The site on this target, a putative quinol monooxygenase from Litorimonas, poses a mixed chemical problem. Its helices and strands set acidic, basic and amide side chains close to greasy methionines and leucines. A binder has to cover nonpolar surface without stranding polar groups that would otherwise be satisfied by water.

Target sequence: MFMIIGQMTMAKEAMGSYAEDVQSLINDVVKEDGCEYYSLTVQDEEAGLISVTEIWSDEDALNVHLKQPWVQAFNEKYMSHLKSHSLKIYDGDYVRDF

The starting binder is a nanobody: QVQLQESGGGLVQAGGSLRLSCAASGISVRLSSAAWYRQTPGKQRERIAIIYLRGRTKYVDSVKGRFTISRDDAKNTMYLQMNSLIPEDTAVYYCNLEHIKNLYLYDFWGRGTQVTVSS

A model of the two together, with the target as the first chain:
């Protein structure tokens, strides 16, 4: 499984529209083949801090997702408001429920 | 600046072998999904082989067992070993790297190399 984990810092002015747009995005992403988990969460609105957690069944599922025109449009819209990011990709296996 | 340069194409008789190379600069082959595509006139490019970041490979059925994709991290180069060639393998072959940076997936393409298989 391909896991994307980390944080982004976005301009505070974009956080309102981001919160709305991200809900619409998640509703569509969770329907994609190979999407196991998808969360973009406002961790600190004042700081513009967003927590990112995504789980994809394999690399092909993630790459197909990233090529979707509506995913690219969302990312392009918010790229100009992005101050920084620290996202890492991990490859691992489900072991068991905690 | 990213550049991909294919080499190793040419004319070969049916049943023969070729090894295609794709040397990359400005981008890491190890940190990319690396693929070979081919195209015949009047048809869309077809992905025939891919090697993923973790080394898993996939092939289309028409080349499975005859072609092998690989990469050499030290040389920043990927390869396509083409064995048991048939006239239907005649095409322009393109290398492709897909690289994730700053929340985008970027595609990079070589110029292509002609492979011609004579009967």
């Amino acid at each position: 499984m391909f896991m994307i984990i980390g944080q982004m810092t976005m301009a505070k002015e974009a956080m309102g529209s981001y919160a709305e747009d991200v809900q619409s995005l998640i509703n569509d992403v969770v329907k994609e083949d190979g999407c196991e988990y998808y969360s973009l969460t406002v961790q600190d609105e004042e700081a513009g801090l967003i927590s990112v957690t995504e789980i994809w069944s394999d690399e092909d599922a993630l790459n197909v997702h990233l090529k979707q025109p509506w995913v690219q449009a969302f990312n392009e819209k918010y790229m100009s408001h992005l101050k920084s990011h620290s996202l890492k990709i991990y490859d691992g296996d489900y072991v068991r429920d905690f | 600046q990213v550049q991909l340069q294919e080499s190793g194409g040419g004319l070969v008789q049916a049943g023969g072998s070729l090894r295609l190379s794709c040397a990359a600069s400005g981008i890491s082959v190890r940190l990319s999904s690396a693929a070979w595509y081919r195209q015949t006139p009047g048809k869309q490019r077809e992905r025939i082989a891919i090697i993923y970041l973790r080394g898993r490979t996939k092939y289309v059925d028409s080349v499975k067992g005859r072609f092998t994709i690989s990469r050499d991290d030290a040389k920043n180069t990927m390869y396509l070993q083409m064995n048991s060639l048939i006239p239907e393998d005649t095409a322009v072959y393109y290398c492709n790297l897909e690289h994730i940076k700053n929340l985008y997936l970027y595609d990079f393409w070589g110029r292509g190399t002609q492979v011609t298989v004579s009967s």

Residues are numbered sequentially along each chain, not by an antibody scheme. Every structure and every effect on binding here is computed, not measured. Each step makes substitutions in the baseline, the best design so far, and is compared with it.

## Step 1: position 54

Problem: What happens to binding if we introduce R to Y at position 54, in CDR2?

Solution: Predicted binding decreases. R54 packs on the target's D91 and forms a salt bridge with it, whereas Y54 cannot be placed with confidence. Trading a flexible, charged partner for a stiff ring may be the cost, but the uncertain structure leaves that open. The baseline stands.

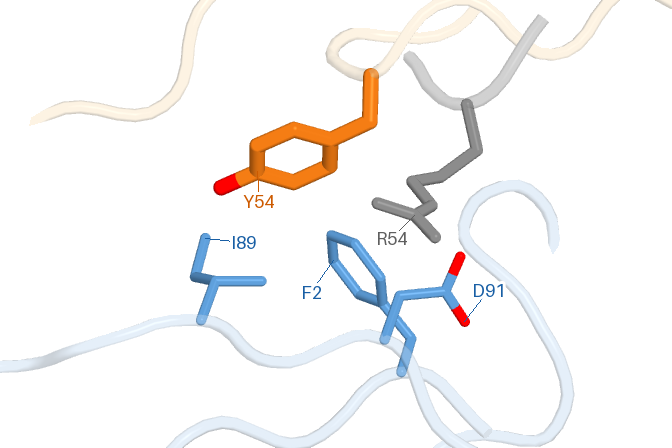
R to Y at position 54 near target F2, I89 and D91, with the old side chain gray, the new one orange and target residues blue. These views use one predicted model apiece and draw its polar contacts as dashes; the text follows the consensus of the predictions, so the two can differ.

## Step 2: position 102

Problem: Is N to F at position 102, in CDR3, a downgrade from the baseline?

Solution: No, it is a predicted upgrade. N102 only hydrogen-bonds to the target's H85, while F102 packs against M8, M79, L82, H85 and L87. This patch is mostly nonpolar, so burying a ring there probably repays the lost bond. Nearby, the binder's I100 picks up target L62, and its L103 trades packing on target L87 for N75. F102 joins the baseline.

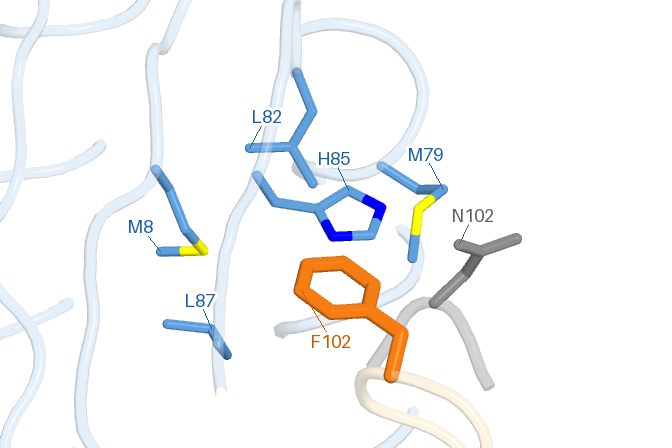
N to F at position 102, with target M8, M79, L82, H85 and L87.

## Step 3: position 102

Problem: What is the consequence for binding of F to G at position 102?

Solution: Reduced binding is predicted. Where F102 spans the target's nonpolar patch, G102 just grazes H85. Glycine has no side chain to bury and may also loosen the loop. The binder's L103 reaches target M79 and its K58 pairs with target D60, apparently without making up the loss. F102 stays.

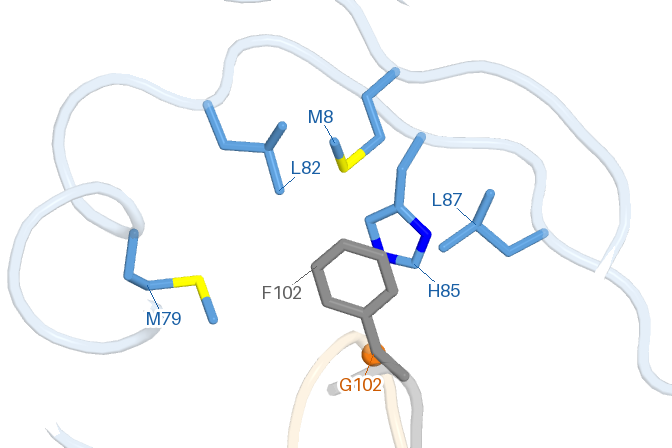
F to G at position 102, with target M8, M79, L82, H85 and L87.

## Step 4: positions 104 and 105

Problem: Are Y to M at position 104 and L to I at position 105, made together in CDR3, neutral for binding?

Solution: No, the pair is predicted to be beneficial. In the baseline Y104 packs only on target M79, and M104 adds E76. I105 keeps the target neighbours of L105, namely N63, L66 and K67, and the binder's D107 gains a salt bridge with K67. The loop may settle better against the helices, though neither substitution can be credited alone. Both are carried forward.

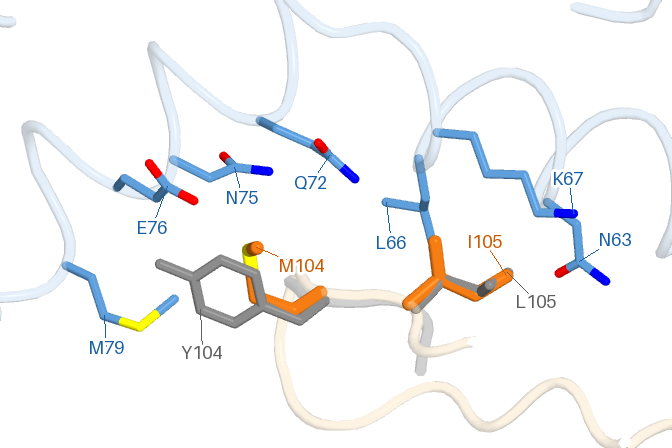
Y to M at position 104 and L to I at position 105, with target N63, L66, K67, E76 and M79.

## Step 5: position 105

Problem: Is I to Y at position 105 favourable for binding?

Solution: No, it is predicted to be unfavourable. Y105 still lies against target L66 and K67 but gives up the N63 contact that I105 makes, and the bridge from binder D107 to K67 disappears. A long, flat ring probably fits this spot less well than a compact aliphatic group. I105 remains.

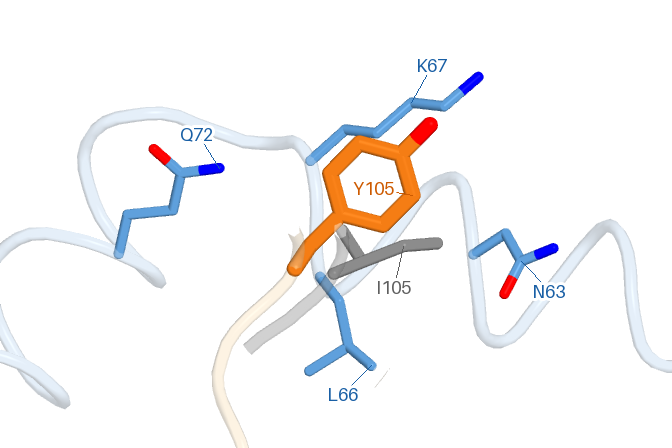
I to Y at position 105, with target N63, L66, K67 and Q72.

## Step 6: position 54

Problem: If we introduce R to N at position 54, what happens to binding?

Solution: Predicted binding stays about the same. In this baseline R54 rests on target D91 without a salt bridge, and N54 offers a hydrogen bond instead. The charge seems dispensable here, since a small amide can serve the same aspartate. With no clear gain, R54 is kept.

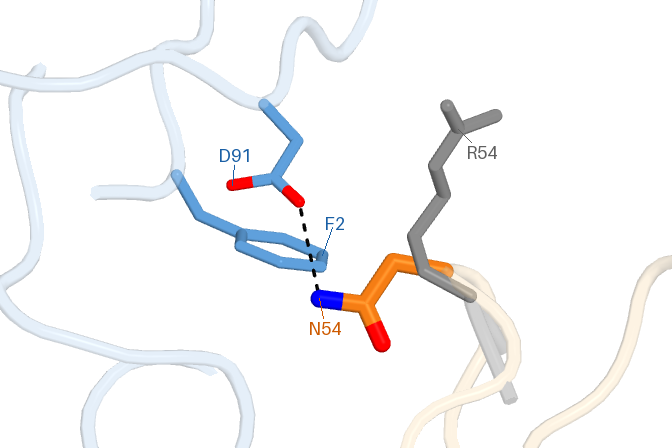
R to N at position 54, with target F2 and D91.

## Step 7: position 33

Problem: Should S to N at position 33, in CDR1, be considered a downgrade?

Solution: No, it is a large predicted upgrade. S33 hydrogen-bonds to target E59, yet N33 only brushes E59 and N63, so its own contacts do not explain the gain. In CDR2, L53 loses its hold on target E59, and Y52 stops packing on D60. In CDR3, M104 gains target Q72 and N75, and I105 forms a main-chain hydrogen bond with the backbone of L66. The substitution may let the nanobody shift in favour of CDR3. N33 enters the baseline.

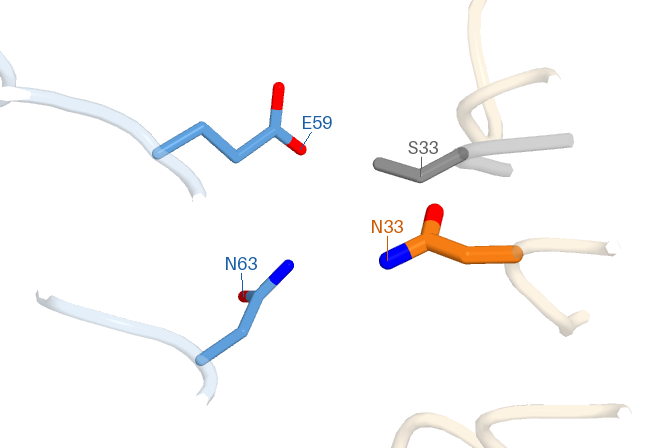
S to N at position 33, with target E59 and N63.

## Step 8: position 106

Problem: How does Y to W at position 106, in CDR3, affect binding?

Solution: It reduces predicted binding. Y106 packs on target Q72 and hydrogen-bonds to E76, while W106 makes only glancing contact with Q72. Tryptophan is larger and carries its donor in a different place, so it probably cannot reproduce the reach of tyrosine's hydroxyl. Y106 stays.

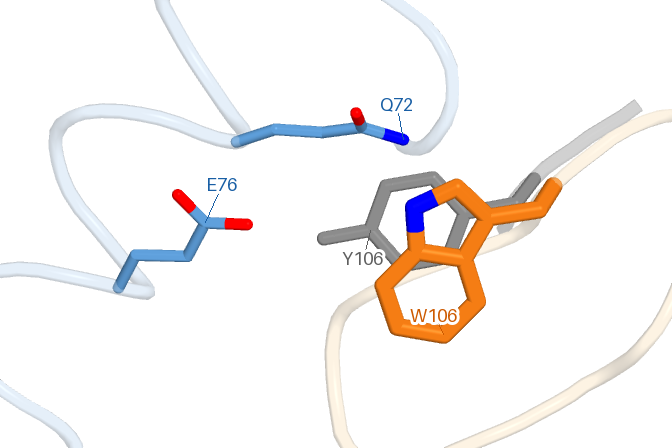
Y to W at position 106, with target Q72 and E76.

## Step 9: position 52

Problem: Is Y to R at position 52, in CDR2, a neutral change?

Solution: No, it is predicted to be strongly detrimental. Y52 packs on target E59 and hydrogen-bonds to D60. R52 keeps the packing and forms salt bridges with both, which looks attractive locally. However, binder I105 loses its backbone bond to target L66, and binder Y106 lets go of Q72 and E76. The new charge pairs may draw the nanobody into a position that suits CDR3 poorly. Y52 is retained.

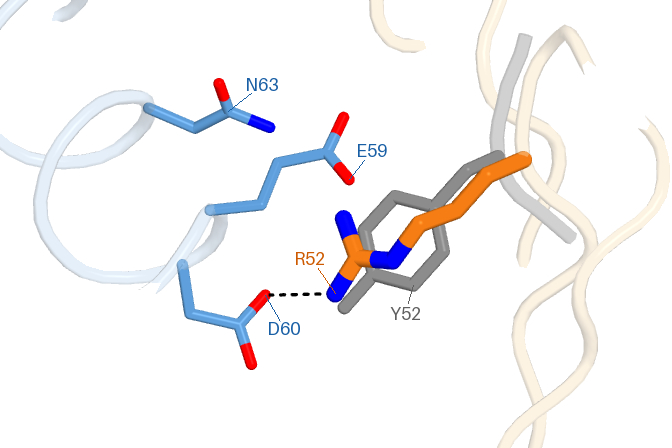
Y to R at position 52, with target E59, D60 and N63.

## Step 10: position 104

Problem: Could you say whether M to F at position 104 favours binding?

Solution: The prediction is unfavourable. M104 lies along target Q72, N75 and E76, and F104 exchanges Q72 for M79. Its neighbours suffer too: F102 loses target M8, I105 its backbone bond to L66, and Y106 its packing on Q72. A rigid ring seems to disturb a loop that flexible methionine accommodates. The baseline keeps M104.

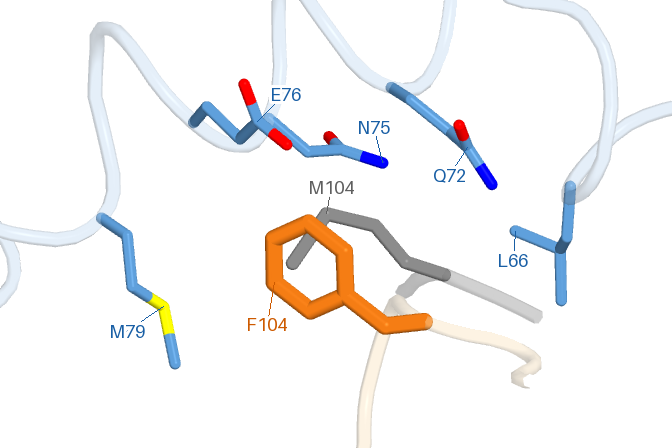
M to F at position 104, with target Q72, N75, E76 and M79.

## Step 11: position 107

Problem: What happens to binding with D to S at position 107, in CDR3?

Solution: Predicted binding decreases sharply. D107 packs on target K67 and forms a salt bridge with it, whereas S107, short and uncharged, makes no lasting contact. Binder E98 also stops packing on K67, and M104 slips off target Q72 and N75. Despite new contacts in CDR1 and CDR2, the result suggests that this charge pair helps hold CDR3 in place. D107 stays.

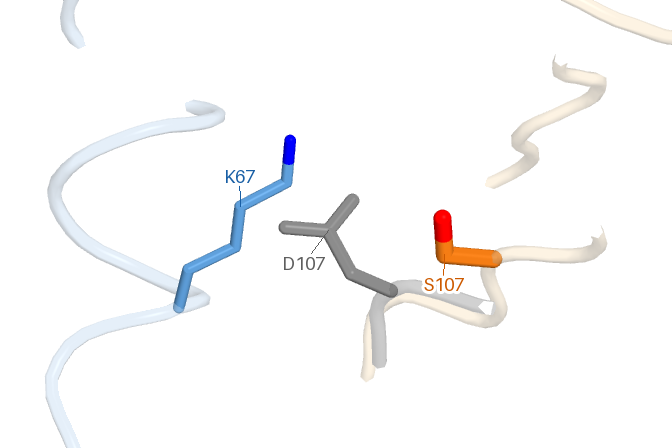
D to S at position 107, with target K67.

## Step 12: position 103

Problem: Is L to Y at position 103, in CDR3, a downgrade from the baseline?

Solution: Yes, a large predicted downgrade. L103 packs on target N75 and L87, and its backbone hydrogen-bonds to N75. Y103 reaches further, adding target L66 and E54 and hydrogen-bonding to the latter, but the backbone bond is gone. Binder M104 also loses target Q72 and N75. The longer side chain may win its contacts by displacing the loop. L103 is kept.

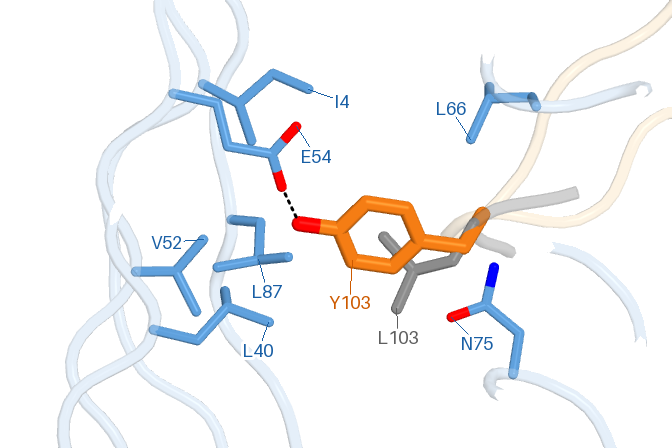
L to Y at position 103, with target E54, L66, N75 and L87.

## Step 13: position 52

Problem: What consequence does Y to K at position 52 have for binding?

Solution: Greatly reduced binding is predicted. K52 replaces tyrosine's packing and hydrogen bond with salt bridges to target E59 and D60. As with arginine, binder I105 loses its bond to target L66, and Y106 loses Q72 and E76. The repeated pattern suggests that a neutral ring here positions the binder better than a long cation does. Y52 remains.

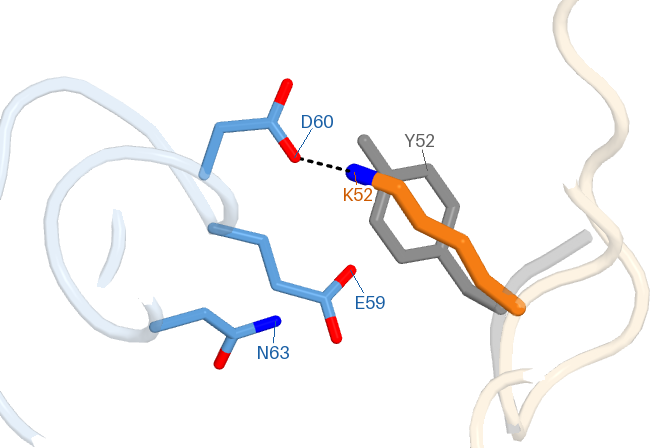
Y to K at position 52, with target E59, D60 and N63.

## Step 14: positions 104 and 106

Problem: Is combining M to I at position 104 with Y to D at position 106 neutral for binding?

Solution: No, the combination is predicted to be very detrimental. I104 touches only target M79, abandoning Q72, N75 and E76. D106 keeps none of tyrosine's contacts, and its charge may be repelled by target E76. Binder F102 also loses target M8, and I105 its backbone bond to L66. The blame cannot be divided between the substitutions, and neither is adopted.

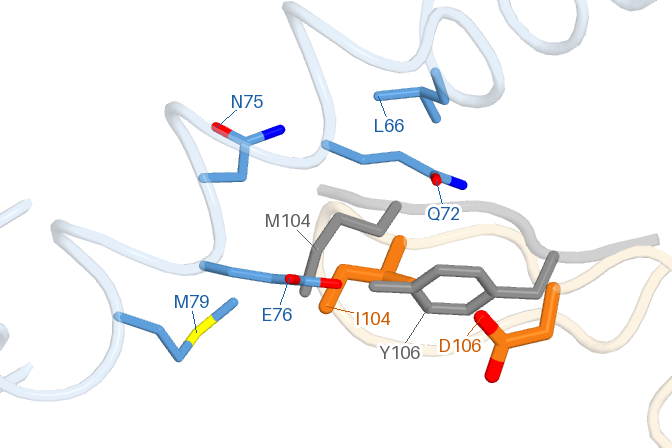
M to I at position 104 and Y to D at position 106, with target Q72, N75, E76 and M79.

## Step 15: position 102

Problem: Is F to V at position 102 a favourable change for binding?

Solution: No, it is predicted to be highly unfavourable. V102 keeps only target H85, leaving M8, M79, L82 and L87, and binder I105 loses its backbone bonds to target L66 and Q72. Being nonpolar is apparently not enough, as valine seems too short to span the patch. F102 stays.

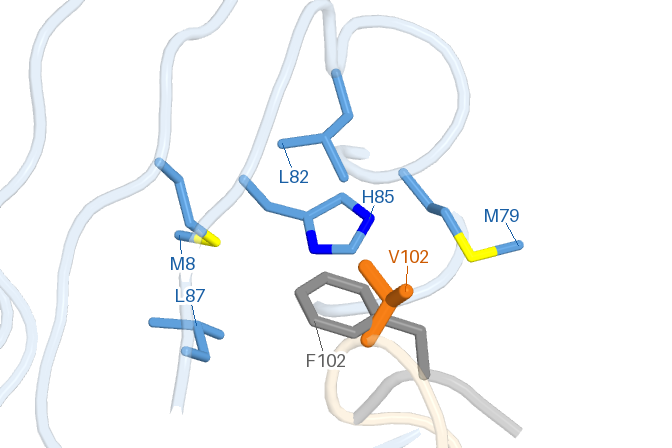
F to V at position 102, with target M8, M79, L82, H85 and L87.

## Step 16: positions 102 and 105

Problem: What happens to binding if we introduce F to S at position 102 along with I to L at position 105?

Solution: Predicted binding falls steeply. S102 merely skims target M79. L105 packs on target N63, L66 and K67 as I105 does, but lacks the backbone bonds to L66 and Q72, and binder L103 comes away from target N75. Losing the ring is a likely contributor, given the glycine and valine results, but leucine's share is unknown. The baseline stands.

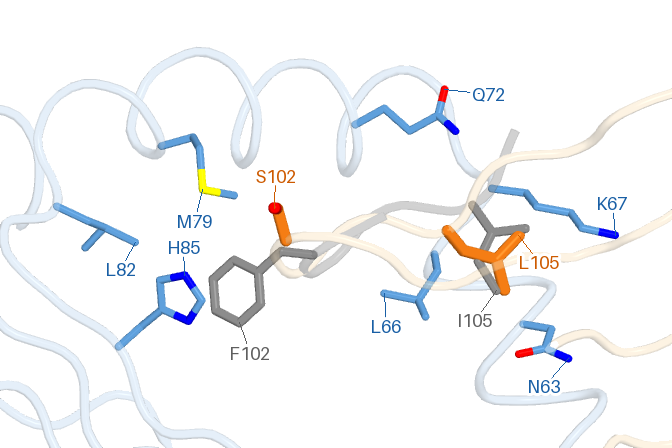
F to S at position 102 and I to L at position 105, with target N63, L66, K67, M79, L82 and H85.

## What this target wants

The best design is the baseline from step 7, carrying S to N at position 33, N to F at position 102, Y to M at position 104 and L to I at position 105. Its interface is modelled with confidence, and it is predicted to bind far better than the start.

Final sequence: QVQLQESGGGLVQAGGSLRLSCAASGISVRLSNAAWYRQTPGKQRERIAIIYLRGRTKYVDSVKGRFTISRDDAKNTMYLQMNSLIPEDTAVYYCNLEHIKFLMIYDFWGRGTQVTVSS

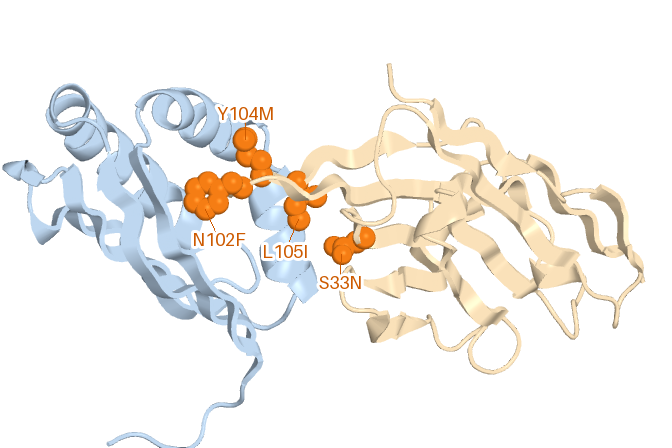
The whole final complex, with the target pale blue, the binder pale orange and the side chains that differ from the start as orange spheres.

The predictions favour an interface carried mainly by CDR3. Binder position 102 needs a large nonpolar ring for the target's M8, M79, L82, H85 and L87. Aliphatic side chains suit the next stretch: L103 by target N75 and L87, flexible M104 along Q72, N75 and E76, and compact I105 by N63, L66 and K67. Binder Y106 supplies a hydrogen bond to target E76, and the acidic D107 and E98 pair with target K67.

At the target's acidic E59 and D60, the predictions favour neutral Y52, with positive charge coming from the binder's R47, R56 and K58, none of which is varied here. Binder position 33 prefers asparagine to serine, apparently indirectly, and position 54 accepts arginine or asparagine.

The predictions argue against small residues at binder position 102, aromatics at 103 to 105, tryptophan at 106, losing the acid at 107, cations at 52 and tyrosine at 54. Above all, they discourage buying a local contact at the cost of CDR3's backbone hydrogen bonds to the target's L66, Q72 and N75.